Scientist: How does a small protein grip a surface made largely of polar side chains and exposed backbone, groups that water already satisfies? That is the problem at this site on a CAP domain-containing protein from Clostridium perfringens, and our starting point is a 64-residue minibinder.

The target sequence is: PSQKEEQKEEVKPVEPAKPVEKPQEPKPVEKPQRTWEYQEGMTNQLWSEFNAYRQSKGLNALKWSGKYAGWTKTHCAEMAKKEDAFHGDYPEGGDVTGYNGSSMNANKILNQFKNSPQHNKNILDNELTEGACAVYKDSNGVYYFVIGFDY

The starting binder is: MFILEIRLEKRGDNYRLDLILFNPNGKPLVTEPDTIPDDEKWKDDVIESVEKFIEYLESEGLMQ

Backbone model:
């Protein structure tokens, strides 16, 4: 029984405010708010290339895990929302995370991890068995990505 | 044309290392958060991570 709902991060409530009577001033519609969208195609490509990389080193491919799919997608969305990269909180597994505002594709995402010694060590751990990944792209063109895995 | 930012924060038994490249208009191009164990090699691990990050940036043409 995991107790997860209580992380209500202070997602800034924009305003509960008050009793508003009637004709307020016009609320100008500002520029559209920044958005971030899940990249299903790139996510699938990243998973495929990640496993191909492991197999090229003689390691097993990881099984796609529905629970990790949910966890990594939620976490990646949170990274995109905050415009930041940080590790998720997984009961027994881990992740590698990052973002990149240049032109990206699945191969370039994987290369970013391969060229980081600690990330590369993590994605080539020979005890991993299952996981998932997620990629988001925001309206400014920045990509956010997570590969999560378990033993 | 670019700013390379290195952030290091001690977090319990680990260091969090963030390596970030910004272009001149302030938009980040790449970030790479890492967790470095606080053992006797942590400084060497940080240095290696920075060196590899710079090599990666050069190979991608991002240090122009």

Colleague: The structures and binding effects here come from computer prediction, so they are presumably sensible guesses, but none is a measurement. In the starting model, the binder's third strand pairs with the target through backbone hydrogen bonds, L29 to G101 and T31 to Y99. Further along, binder P33 rests on the target's A85 and T97, while the binder's first helix lies against Q112, N115 and P117. Each candidate is compared with the baseline, the best design so far.

Scientist: What happens with P33K in the binder's third strand, together with Y56F in its helix?

Colleague: The pair is predicted to impair binding, so the starting design stays the baseline. P33 sits on the target's A85 and T97 with a backbone hydrogen bond to H119, and Y56 leans on Q112 and N115. The candidate cannot be placed reliably, and the loss cannot be assigned to either mutation alone.

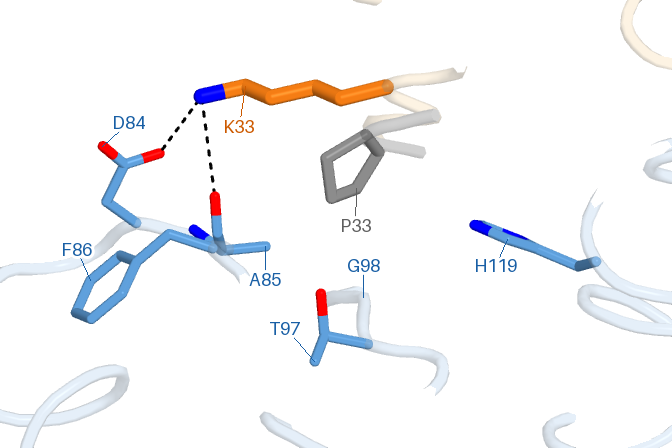
P33K near the target's A85, T97 and H119, with the old side chain gray, the new one orange and target residues blue. Dashes in these pictures mark polar contacts in a single prediction; a bond that most other predictions lack is treated as absent in the text.

Scientist: And D45T, in the binder's helix?

Colleague: That is also predicted to impair binding, and it is dropped. D45 only grazes the target's Q118, and with threonine the docking becomes uncertain. So faint a contact explains little, though a beta-branched residue may suit the helix poorly.

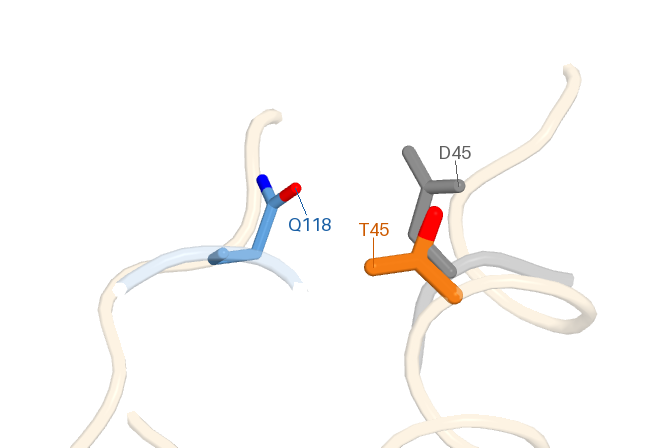
D45T beside the target's Q118.

Scientist: What about E60S, near the binder's C-terminus?

Colleague: Predicted binding is essentially unchanged, so E60 stays. The glutamate brushes the target's K108, while serine makes no lasting contact. Those opposite charges apparently contribute little.

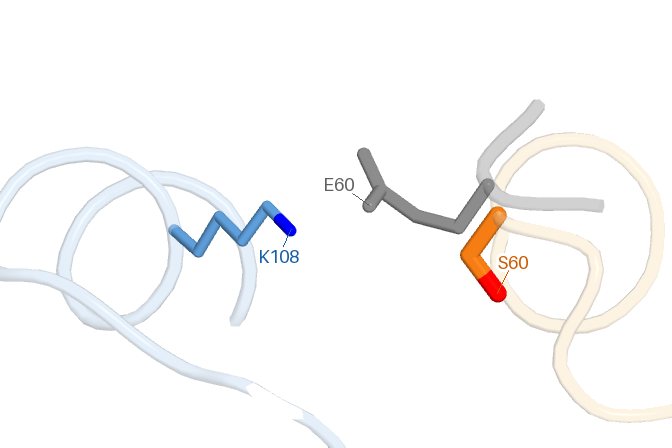
E60S near the target's K108.

Scientist: Suppose the strand takes E32I and P33S together.

Colleague: They are predicted to impair binding severely, and neither is kept. In the baseline, E32 hydrogen-bonds to the target's S116 and lies against H119, while P33 covers A85 and T97. The candidate has no dependable binding geometry. Losing proline's backbone restraint could matter, but the isoleucine could too.

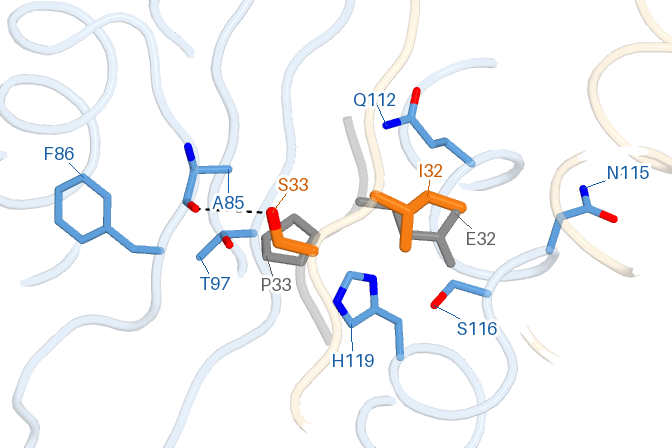
E32I and P33S among the target's A85, T97, S116 and H119.

Scientist: How does D34Y fare, next along the strand?

Colleague: It is predicted to impair binding sharply and is set aside. D34 rests against the target's Q118, whereas the tyrosine version has no trustworthy placement. A large aromatic ring may be hard to fit beside this polar patch.

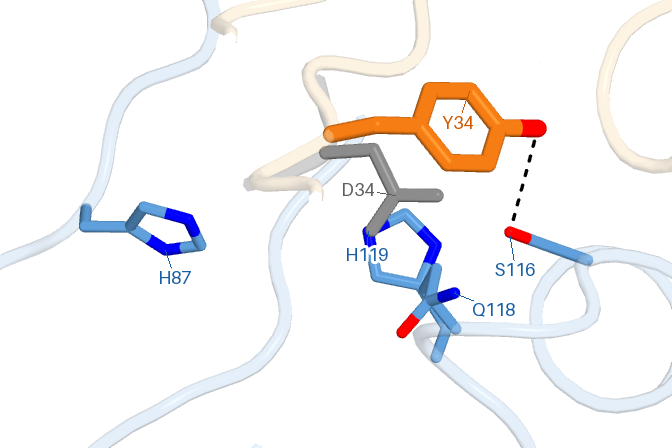
D34Y near the target's S116, Q118 and H119.

Scientist: What about D34E combined with its neighbour, T35I?

Colleague: This pair is predicted to improve binding and becomes the baseline. Glutamate, one methylene longer than aspartate, keeps the contact with the target's Q118, meets H119 and hydrogen-bonds to S116, while binder E32 gives up its own bond to S116. T35 only skims H87 and Q118, but I35 settles against the H87 ring. Extra reach and extra nonpolar surface are both plausible gains, and this candidate cannot separate them.

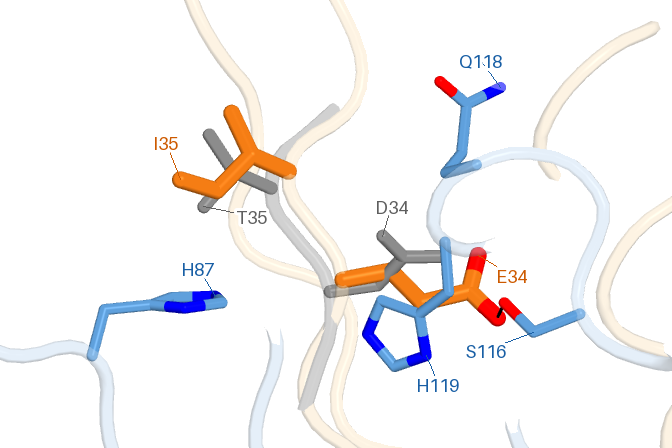
D34E and T35I with the target's H87, S116, Q118 and H119.

Scientist: On that baseline, what does E32V do?

Colleague: It is predicted to improve binding greatly, and we carry it forward. The glutamate lies against the target's H119, whereas valine contacts Q112. Nearby, binder P33 rests on T97, and E34 trades its H119 contact for a hydrogen bond to the Q118 backbone. My inference is that a shorter side chain lets this stretch of strand seat better.

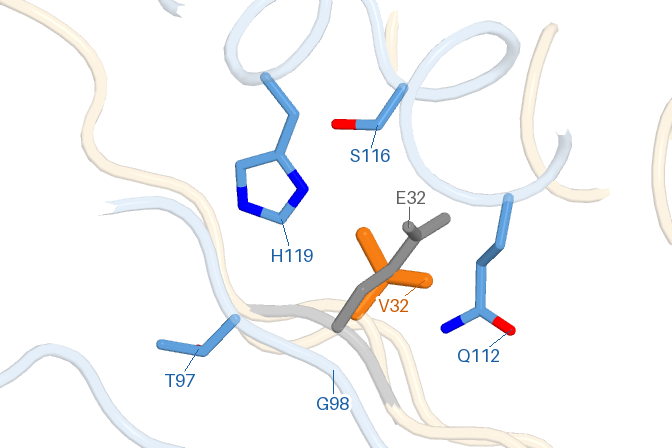
E32V near the target's Q112, S116 and H119.

Scientist: And E34L, two positions along?

Colleague: Leucine is predicted to impair binding, so E34 remains. It lies against the target's H119, and binder P33 picks up F86, but the glutamate's Q118 contact and its hydrogen bonds to S116 and the Q118 backbone disappear. As with tyrosine, a bulky, largely nonpolar group seems ill suited to these polar surroundings.

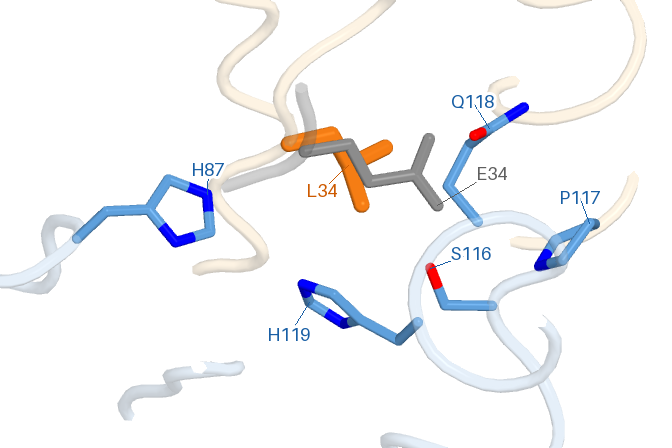
E34L beside the target's S116, Q118 and H119.

Scientist: Back in the helix, what comes of D45N?

Colleague: It leaves predicted binding about where it is and is not adopted. Asparagine grazes the target's Q118 just as aspartate does, so the charge looks dispensable. Unlike threonine, it preserves aspartate's shape, although that earlier comparison uses a different baseline.

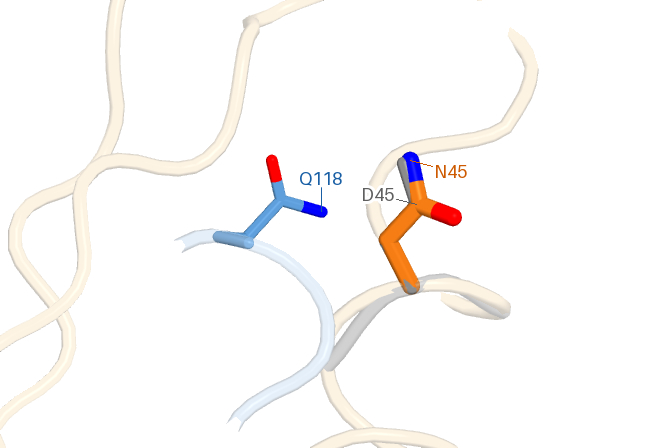
D45N next to the target's Q118.

Scientist: What if K52E reverses a charge on that helix?

Colleague: No real change in binding is predicted, and K52 stays. Both side chains lie against the target's P117. A proline ring offers nonpolar surface, which the methylenes of either residue can presumably cover whatever the charge at the tip.

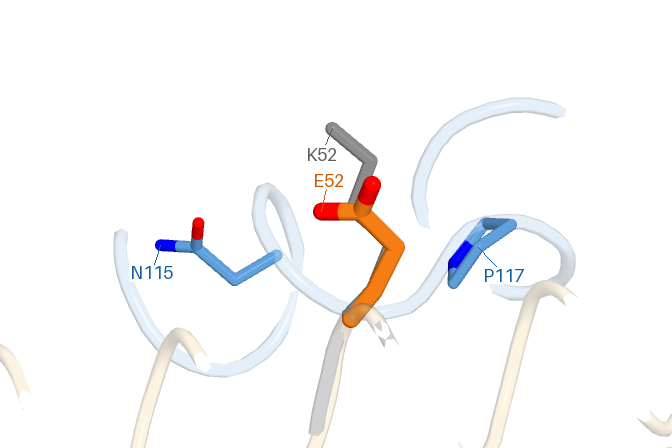
K52E near the target's N115 and P117.

Scientist: And E48Q, one helical turn earlier?

Colleague: It is predicted to be neutral, so we keep E48. Glutamine has nearly the same shape and rests on the target's P117 as glutamate does. Again, charge seems to matter little beside this proline.

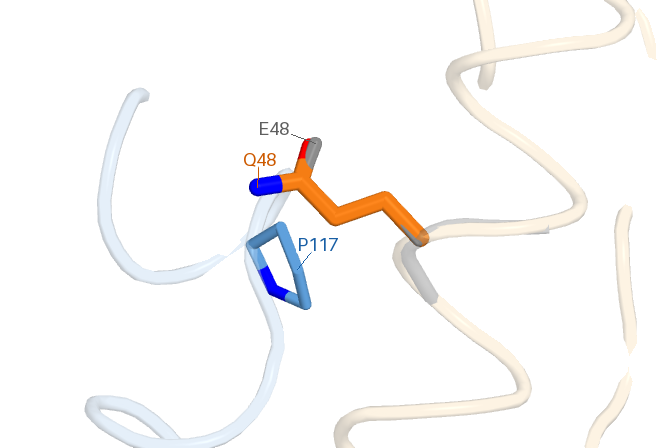
E48Q against the target's P117.

Scientist: What does T31I do in the paired strand?

Colleague: This mutation is predicted to improve binding, and it joins the baseline. Isoleucine retains threonine's backbone hydrogen bonds to the target's Y99 and Q112 and its contacts with A85 and Y99, and also reaches D84. Elsewhere, binder L29 meets S102 and Y56 hydrogen-bonds to Q112. Replacing the hydroxyl with hydrocarbon probably suits the alanine methyl and tyrosine ring, while preserving the beta branching that strands favor.

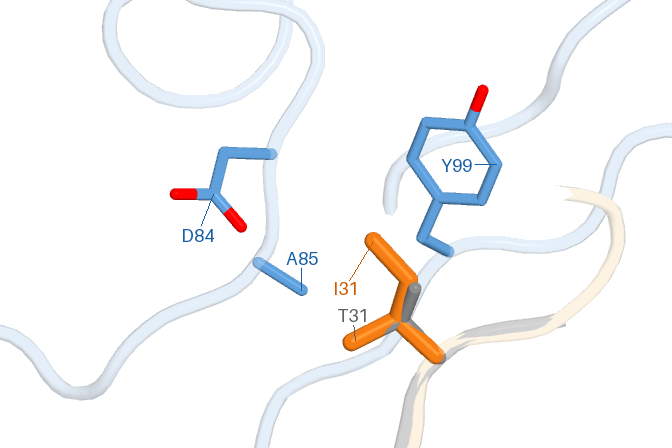
T31I with the target's D84, A85 and Y99.

Scientist: How about V32S next door?

Colleague: Binding is predicted to hold roughly steady, and V32 is retained. Valine sits against the target's Q112, while serine only brushes Q112, S116 and H119. Binder E34 regains H119 but loses its bond to the Q118 backbone, and the L29 contact with S102 and K52 contact with N115 lapse. Valine's advantage over glutamate may therefore owe more to shortness than to hydrophobicity.

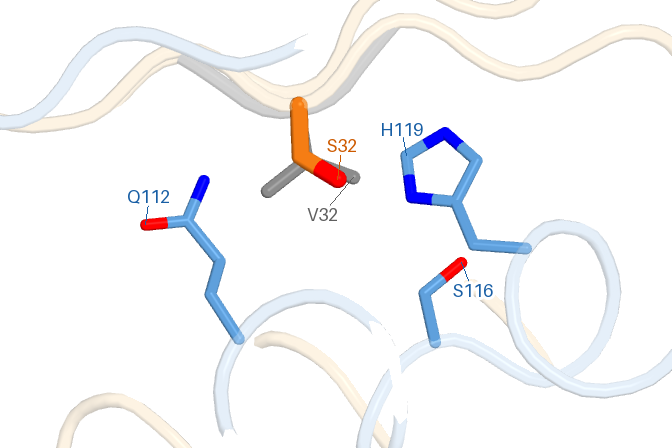
V32S near the target's Q112, S116 and H119.

Scientist: What is the effect of P33W on its own?

Colleague: Tryptophan is predicted to impair binding, so proline stays. The indole lies on the target's H87 and the backbone bond to H119 survives, but proline's contacts with A85 and T97 and its backbone bond to H87 go. Binder I31 also loses A85, I35 loses H87, and Y56 touches N111 but gives up its hydrogen bond to Q112. The large ring seems to disturb its neighbours where compact proline fits.

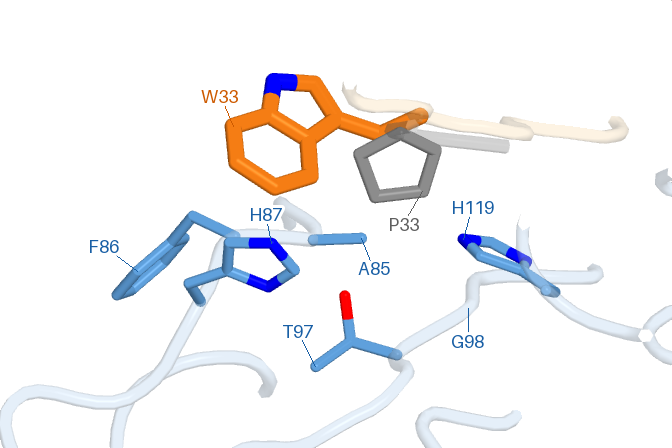
P33W among the target's A85, H87, T97 and H119.

Scientist: And K27S, in the binder loop before that strand?

Colleague: It makes no appreciable difference to predicted binding and is not taken up. Lysine has only glancing contact with the target's E83, Y99, N140 and V142, and serine has nothing persistent. This side chain appears peripheral.

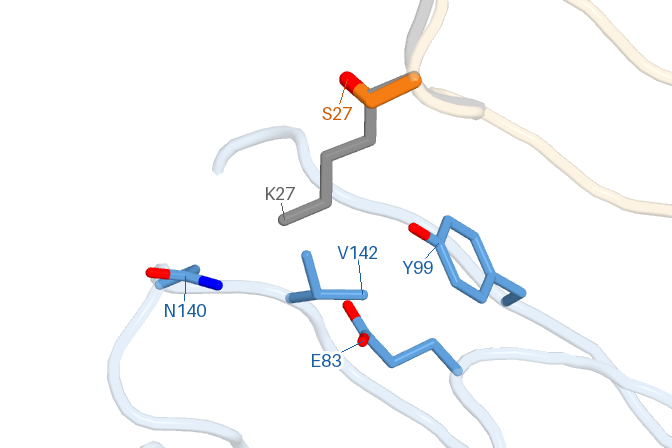
K27S near the target's E83, Y99, N140 and V142.

Scientist: What happens when E34S shortens that strand residue?

Colleague: Predicted binding stays much the same, and E34 remains. Serine still touches the target's Q118 but lacks the hydrogen bonds to S116 and the Q118 backbone. Those bonds therefore look optional, and leucine's penalty more likely reflects nonpolar bulk in a polar spot than their loss.

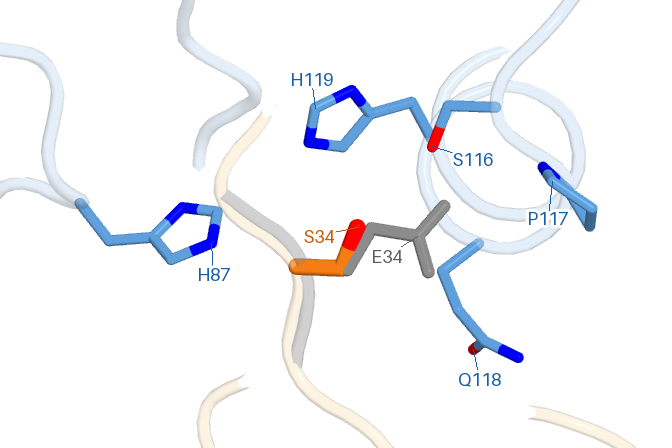
E34S beside the target's S116 and Q118.

Scientist: And if V32D puts an acid back at that position?

Colleague: The prediction is for comparable binding, so valine stays. Aspartate exchanges valine's contact with the target's Q112 for hydrogen bonds to S116 and H119. Binder Y56 moves its hydrogen bond from Q112 to N100, and L29 loses S102. Since a short acid is tolerated, glutamate's drawback is probably its length rather than its charge.

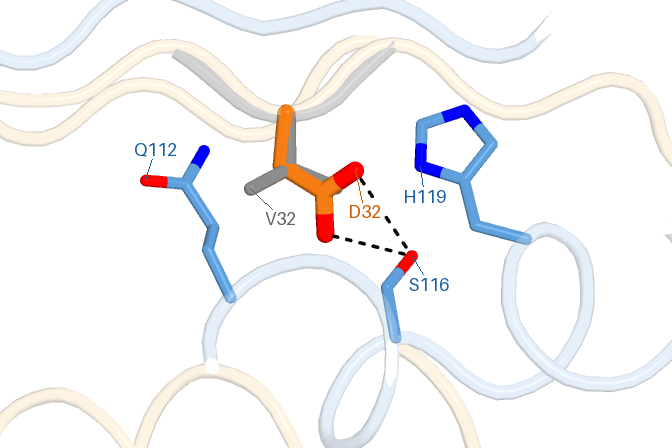
V32D with the target's Q112, S116 and H119.

Scientist: What about I31V in the strand along with K52V in the helix?

Colleague: Together they leave predicted binding level, and neither is adopted. V31 keeps the backbone bonds and the contacts with the target's A85 and Y99 but no longer reaches D84, while V52 covers N115 and P117 as lysine does. Binder Y56 loses its hydrogen bond to Q112. That bond and the D84 contact seem nonessential, though the mutations could be offsetting each other.

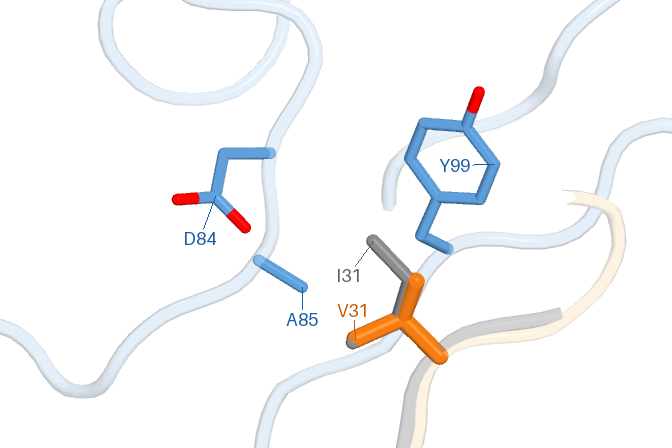
I31V near the target's D84, A85 and Y99.

Scientist: How does K27L fare in the loop?

Colleague: It is predicted to have little effect on binding, and K27 stays. Leucine forms no stable contact where lysine skirts the target's E83, Y99, N140 and V142. As with serine, this suggests the position contributes little.

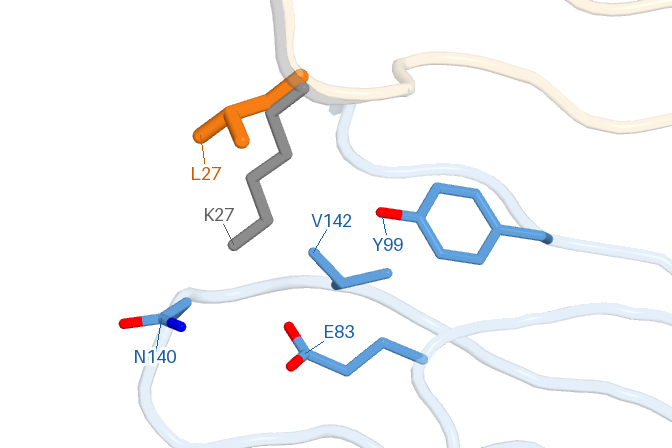
K27L near the target's E83, Y99, N140 and V142.

Scientist: Which design comes out best overall?

Colleague: The one carrying T31I, E32V, D34E and T35I. It has a confidently modelled interface and is predicted to improve binding greatly over the start.

Its sequence is: MFILEIRLEKRGDNYRLDLILFNPNGKPLVIVPEIIPDDEKWKDDVIESVEKFIEYLESEGLMQ

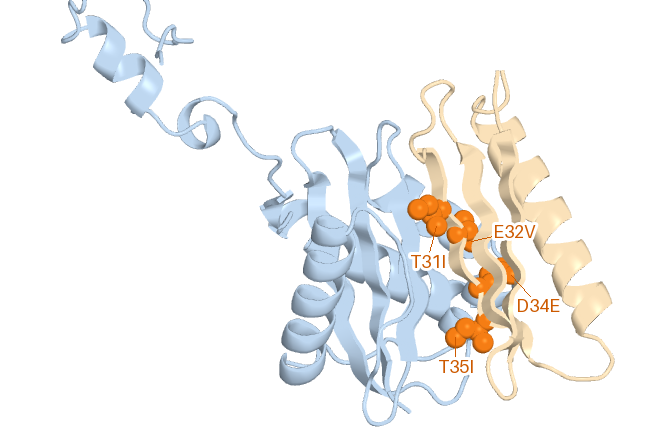
The whole final complex, with the target pale blue, the binder pale orange and side chains that differ from the start as orange spheres.

Scientist: So what does this target want from a binder?

Colleague: The predictions favor a strand anchored through its backbone, with binder L29 pairing to the target's G101, I31 to Y99, and P33 bonding to H87 and H119. Position 31 does well with a branched nonpolar side chain over A85 and Y99. Position 32 favors something short, with valine, serine and aspartate all comparable. Position 33 favors proline against A85 and T97, and position 34 a polar residue such as glutamate or serine beside Q118. Isoleucine at 35 covers H87, though its benefit is never separated from that of D34E.

The binder's helix adds contacts from positions 48 and 52 to the target's P117, with little preference for charge, and from Y56 to Q112 and N115. Positions 27 and 60 appear permissive. The predictions argue against glutamate at 32, tryptophan at 33, leucine or tyrosine at 34 and threonine at 45. Along the strand, they favor side chains sized to the available space over added bulk or any particular side-chain hydrogen bond.